Engineer: The target is a DUF5615 family PIN-like protein from Gammaproteobacteria, possibly a single domain of it: MTGLRLLADENIAAPLVHVLRRANIDVIYVAEIASGITDDEVLEKARREGRLLLTEDKDFGELVFRMKRDLPGVIMLRLPIAPVEIYRSYVLSVLERYADKFSGCYTVIEQKRVRFRPLPTAGNGEL

The starting binder is an antibody Fv: VH: EVQLVESGGGLIQPGGSLRLSCAASGLTGIVIGQSWVRQAPGKGLEWVSVIGLLGNINYADSVKGRFTISRDNSKNTLYLQMNSLRAEDTAVYYCARTSEDSVSWGQGTLVTVSS VL: DIQMTQSPSSLSASVGDRVTITCQASQDVSELLNWYQQKPGKAPKLLIYDATKLQTGVPSRFSGSGSGTDFTFTISSLQPEDIATYYCQQYYSKPITFGQGTRLEIK

Structure prediction before any mutation:
């Protein structure tokens, strides 16, 4: 269960993506791929490549549940608006601490808690 | 202050094996990456391998299948197992440790592969 | 693989001069480029990370600029202790690669 692979939505701050890459986390950043990529295309790329979606967009998270997409997982950041330096250590520590719990889940990372919800198409329950 | 000390270098014949160690002390903050970088005599820097925050590993093509990076977090030590050594592996081997906004380097350990 | 090409390969300058070293990536590396200083007989030392950010404790005469494929490293007023070889390094994709180095000497 090593090698968490992410697809970061264009709403994720570029400096956070840079820190994740310095941590040797495999991250594809939508803002670097193509302009005009749709939410559906983002979700399909994540599914096809076995990547967990990293996003700050709650509408995106609702789309996943409503459409019952078969995704490896979703990580939603719900943090106060702040420079990346304020929250990056917390995000990194959450990723490290819970690395084996994200698969098959819709995870919300908040300032003081991390919440896990099984996705409708979650795998065999190796959580 | 972060201090990194490499050890395990030496003279070895082609085909031989060595295990390098890198002991870390004075650690502050979250350590997000640990790497080996080598420098052949009189040459530039060449990345060898990395192990990231979540344990994901990558190797340079020139060492893939022959070298194995590992770590023991309880001892704050990074390792490089080098097998099937070749003359072109002769270099000073540095360990490097990445935090959120800095990179620390050890002093290096010399590996010489010669018949 | 992304190749990193530094210019010039070597350079001599006088104390007080402005020194500029360039680094060109064969592909877009965004801002994921670092600059290292290596003094003779010593390990490399990080000076600039993510193209423009000055490492804590590094003198302000050092700076970096650029993004994408073209990057510049500048010493605004050269000091005698700046004799070293300077390397750029991308970490946008694996394999991680370094420039060939620029050897800086004082006239």

Where do they meet?

Analyst: The site takes in two helical stretches of the target, around H18 to A23 and R88 to E96, along with E32 and the loop residues L4, N24 and I25. HC and LC mark the binder's heavy and light chains, each numbered sequentially. Every structure and binding effect here is a computer prediction, not a measurement. Each variant is compared with the baseline, the best design up to that point.

Engineer: Would HC L54->F leave the antibody binding any differently from the starting design?

Analyst: Yes, it is predicted to bind far more weakly. This CDR-H2 leucine nestles against target L4, I25, L95 and E96, a largely hydrophobic patch. With phenylalanine, the complex has no reliable modelled arrangement. The ring is hydrophobic too, so its size and rigid shape are the likely trouble.

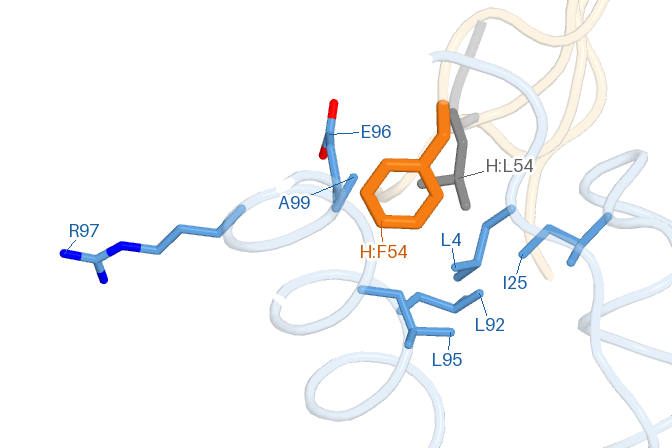
HC L54->F placed on the baseline's pose near target L4, I25, L95 and E96, with the old side chain gray, the new one orange and target residues blue. Each close-up shows one of several predicted models, with close polar atoms joined by dashes; the description keeps to bonds found in a majority of the models.

Engineer: If LC Y91->N were the only difference from the baseline, would binding remain the same?

Analyst: No, it is expected to decrease. The tyrosine, in CDR-L3, lies against target R21 and R22, whereas asparagine only grazes them. An aromatic ring offers arginine a broad face to rest on, which a short amide probably cannot replace.

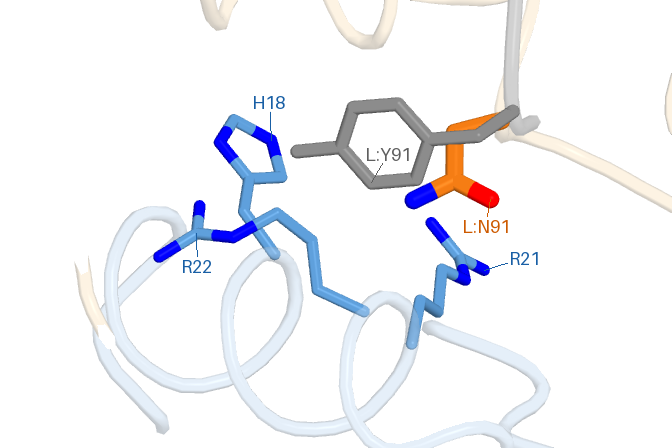
LC Y91->N beside target H18, R21 and R22.

Engineer: Is HC G33->A likely to make the antibody stickier toward the target?

Analyst: Yes, the prediction is stickier. The CDR-H1 glycine makes no lasting contact, while alanine's methyl group reaches target A23. HC L53 gives up its own packing against A23 but keeps its backbone hydrogen bond there. The methyl plausibly fills a small gap, and it may also steady the loop. This variant becomes the baseline.

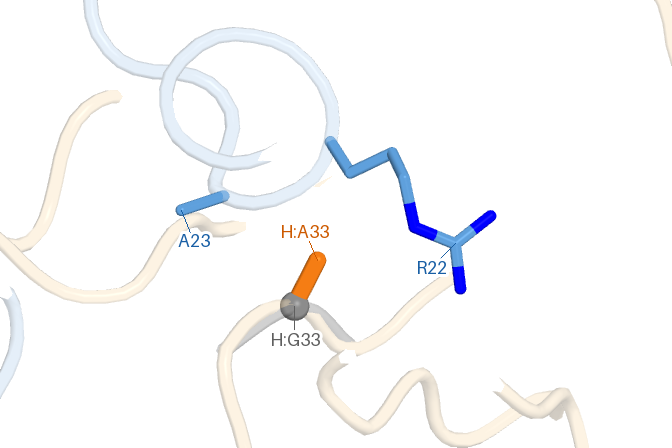
HC G33->A beside target R22 and A23.

Engineer: After LC S30->T and LC Y91->R together, does binding go down?

Analyst: Yes, predicted binding falls steeply. In the baseline, S30 in CDR-L1 only brushes target H18 and E32, and Y91 rests against target R21 and R22. The variant cannot be placed on the target with confidence. A positive charge beside two arginines is the natural suspect, but the threonine's share cannot be separated out.

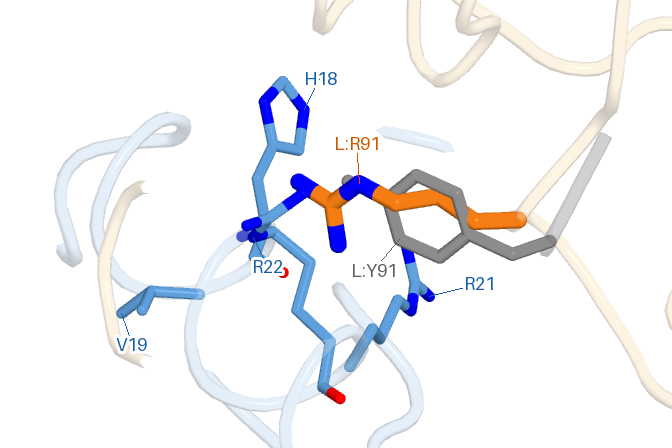
LC Y91->R placed on the baseline's pose near target H18, V19, R21 and R22.

Engineer: Would LC Y49->F change how the antibody binds?

Analyst: No, the modelled binding is essentially no different. This framework position makes only glancing contact with target R22, with either ring, so the hydroxyl seems to contribute little. The baseline keeps its tyrosine.

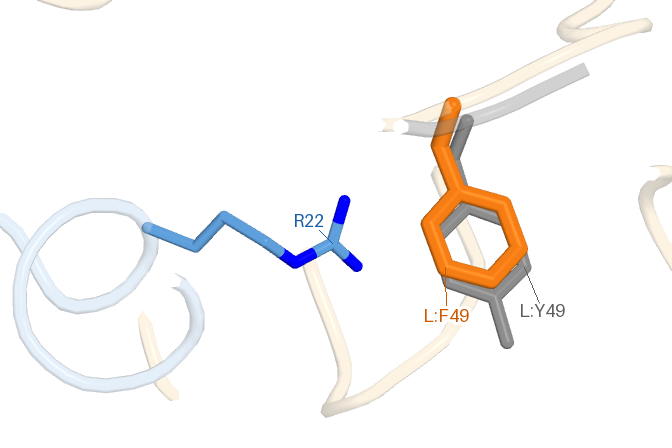
LC Y49->F beside target R22.

Engineer: If HC L53->F and LC Y91->S were the only differences, would binding remain the same?

Analyst: No, a large decrease is predicted. L53, in CDR-H2, shares a backbone hydrogen bond with target A23 and leans on target L92 and E96, while Y91 covers the two arginines. No dependable binding geometry emerges for the variant. Phenylalanine may crowd the helix and serine removes the ring at LC 91, but neither can be blamed alone.

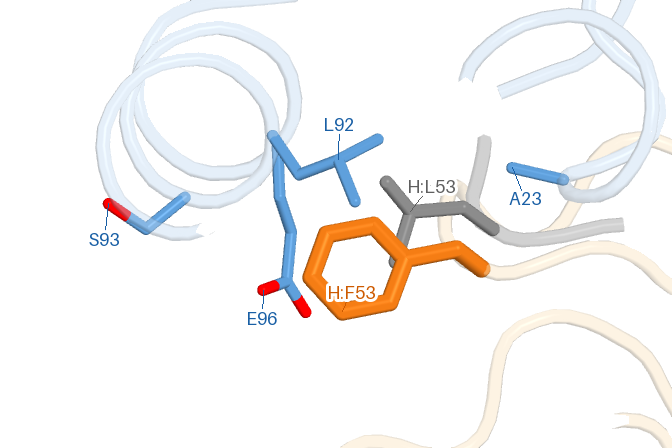
HC L53->F near target A23, L92, S93 and E96.

Engineer: Are HC N56->Q and HC E100->Y together likely to make it stickier?

Analyst: Yes, likely stickier by the prediction. In CDR-H2, the longer glutamine keeps the hydrogen bond to target N24 and trades a contact with target G3 for a hydrogen bond to the backbone of target L4. In CDR-H3, tyrosine gives up glutamate's salt bridge to target R88 and hydrogen bond to target S89. It still lies against target V19, R88, S89 and L92, and its backbone still bonds to target R22. LC Y92 also gains packing against target E32.

A ring may suit that partly hydrophobic surface better than a charge does, though the gain belongs to the pair. Both substitutions enter the baseline.

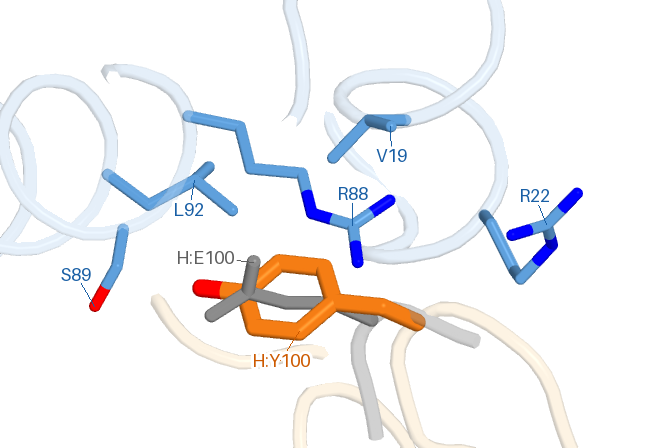
HC E100->Y among target V19, R22, R88, S89 and L92.

Engineer: Does binding go down after HC G52->D?

Analyst: Yes, it drops sharply in the prediction. This CDR-H2 glycine lightly touches target A23 and N24, and with aspartate the model finds no convincing fit. There is probably little room for a charged side chain, or the loop may need glycine's backbone freedom.

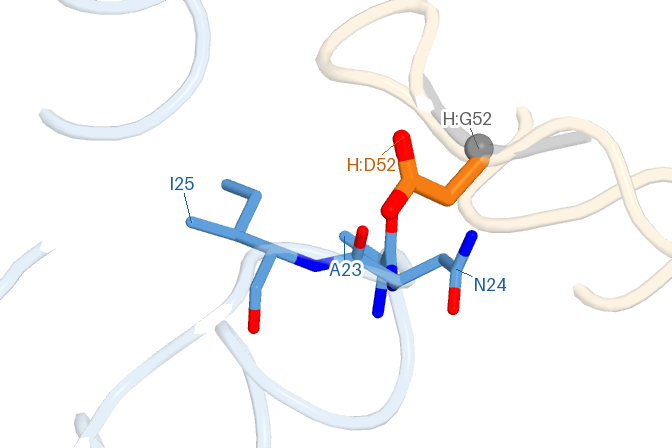
HC G52->D placed on the baseline's pose near target A23, N24 and I25.

Engineer: Would LC D50->N leave it binding any differently?

Analyst: Yes, it is computed to bind far more weakly. The CDR-L2 aspartate forms a salt bridge with target R22. Asparagine loses that and merely skims target H18, and HC T98 loses its contact with R22 as well. Since the two side chains are nearly the same size, the negative charge appears to be what matters.

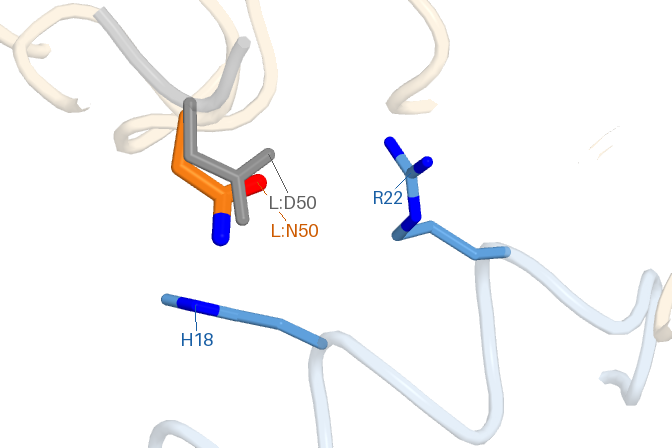
LC D50->N beside target H18 and R22.

Engineer: With LC Y92->I as the only difference, would binding remain the same?

Analyst: Yes, it is expected to stay about the same. The CDR-L3 tyrosine touches and hydrogen bonds to target E32, while isoleucine has only faint contact with target R21 and E32. The contacts alone do not explain why the loss costs so little, though an exposed hydrogen bond often gains little over bonding to water. The tyrosine stays.

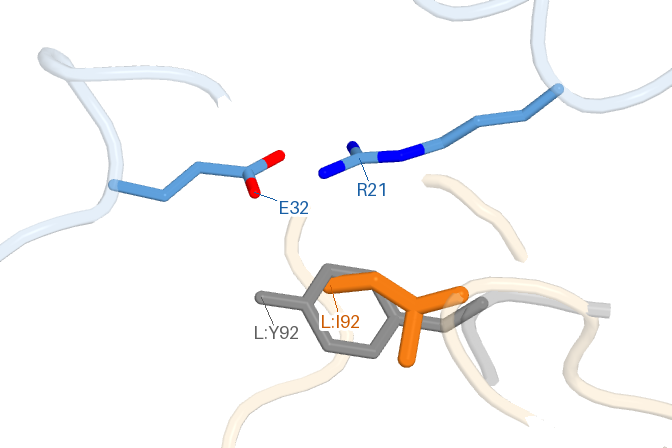
LC Y92->I beside target R21 and E32.

Engineer: Is LC S30->H likely to make it stickier?

Analyst: Yes, it is modelled as stickier. Serine hardly reaches target H18 and E32, whereas histidine settles against E32, and its polar ring may be a good neighbour for that acid. Elsewhere, HC D101 gains a salt bridge to target R22. Meanwhile LC Y92 loses its hydrogen bond to E32, HC T98 its contact with R22, and HC L54 its contact with target L95. The benefit may therefore come partly from the wider rearrangement. Histidine joins the baseline.

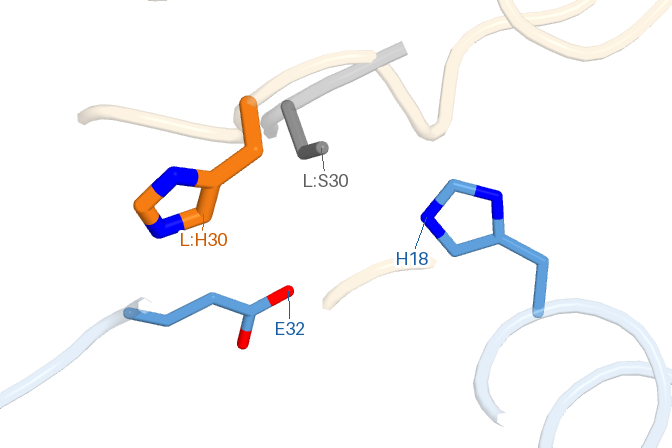
LC S30->H beside target H18 and E32.

Engineer: After HC L53->I, does binding go down?

Analyst: No, predicted binding stays about level. Isoleucine keeps the contact with target E96 but loses the one with target L92 and the backbone hydrogen bond to target A23. Next door, HC L54 regains target L95, which may compensate. The baseline retains leucine.

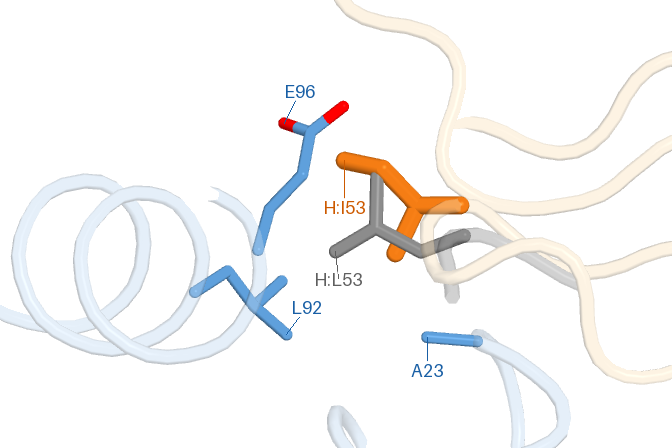
HC L53->I near target A23, L92 and E96.

Engineer: Would HC L54->Q with LC Y92->F make it bind any differently?

Analyst: Yes, far more weakly according to the prediction. In the baseline, L54 sits against target L4, I25 and E96, and Y92 against target R21. The variant has no trustworthy modelled complex. Because LC 92 tolerated isoleucine earlier, a polar amide in the hydrophobic patch is the likelier cause, although this pair does not isolate it.

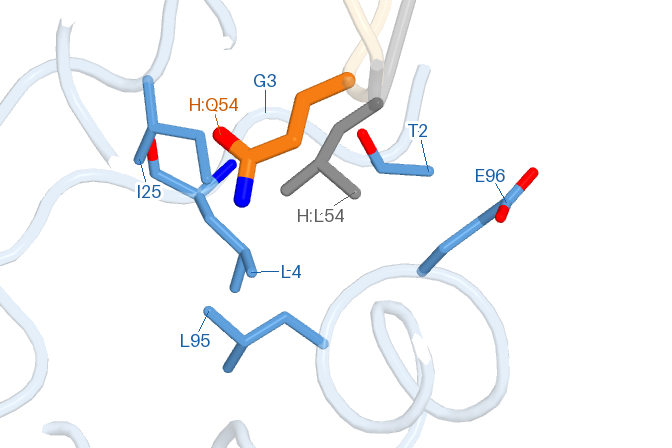
HC L54->Q near target L4, I25, L95 and E96.

Engineer: If LC Y91->L were the only difference, would binding remain the same?

Analyst: No, it is predicted to decrease. In this baseline the tyrosine both lies against target R22 and hydrogen bonds to it. Leucine holds no consistent contact, and the salt bridge from HC D101 to R22 disappears too. Taken with the asparagine result, this suggests that neither polarity nor hydrophobicity alone replaces tyrosine's long, flat side chain.

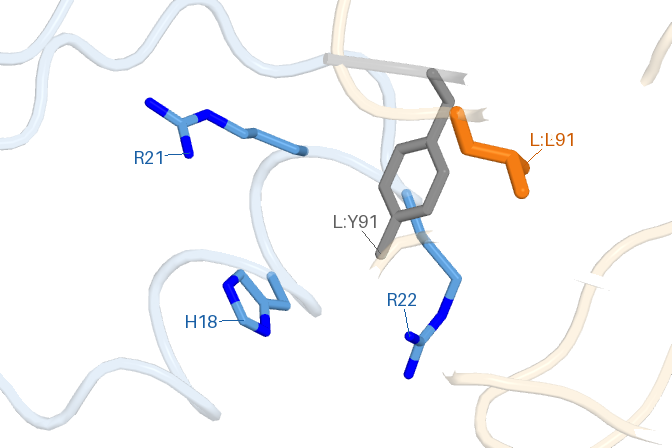
LC Y91->L beside target H18, R21 and R22.

Engineer: Which design comes out best overall?

Analyst: The one carrying HC G33->A, HC N56->Q, HC E100->Y and LC S30->H. It is predicted to bind far better than the start, with a confidently modelled interface. Its sequence is: VH: EVQLVESGGGLIQPGGSLRLSCAASGLTGIVIAQSWVRQAPGKGLEWVSVIGLLGQINYADSVKGRFTISRDNSKNTLYLQMNSLRAEDTAVYYCARTSYDSVSWGQGTLVTVSS VL: DIQMTQSPSSLSASVGDRVTITCQASQDVHELLNWYQQKPGKAPKLLIYDATKLQTGVPSRFSGSGSGTDFTFTISSLQPEDIATYYCQQYYSKPITFGQGTRLEIK

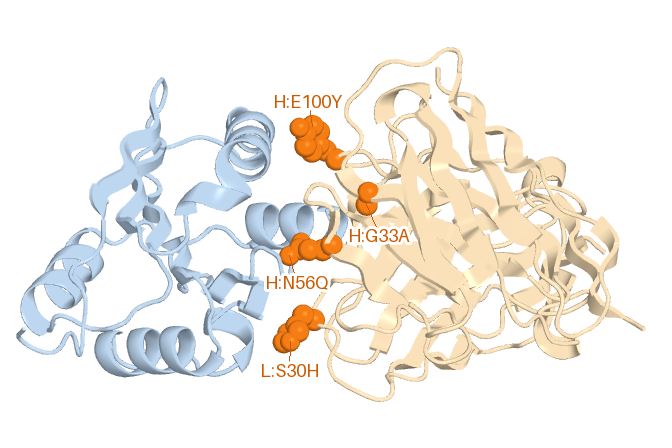
The whole final complex, with the target pale blue, the binder pale orange and the side chains that differ from the start as orange spheres.

Engineer: What does this target want from a binder?

Analyst: The predictions favor surrounding target R22 with acids at LC 50 and HC 101, a tyrosine at LC 91 and a backbone hydrogen bond from HC 100. They favor leucine at HC 54 against target L4 and I25, leucine or isoleucine at HC 53, and glycine at HC 52 and alanine at HC 33 beside target A23. Histidine at LC 30 suits target E32. Tyrosine at HC 100 and glutamine at HC 56 are favored as a pair, with that glutamine, HC N58 and LC K94 all hydrogen bonding to target N24. LC 49 and LC 92 look more forgiving.

The predictions argue against neutralizing LC D50, removing the ring at LC 91, putting aspartate at HC 52, or placing a bulky aromatic, and probably a polar side chain, at HC 54.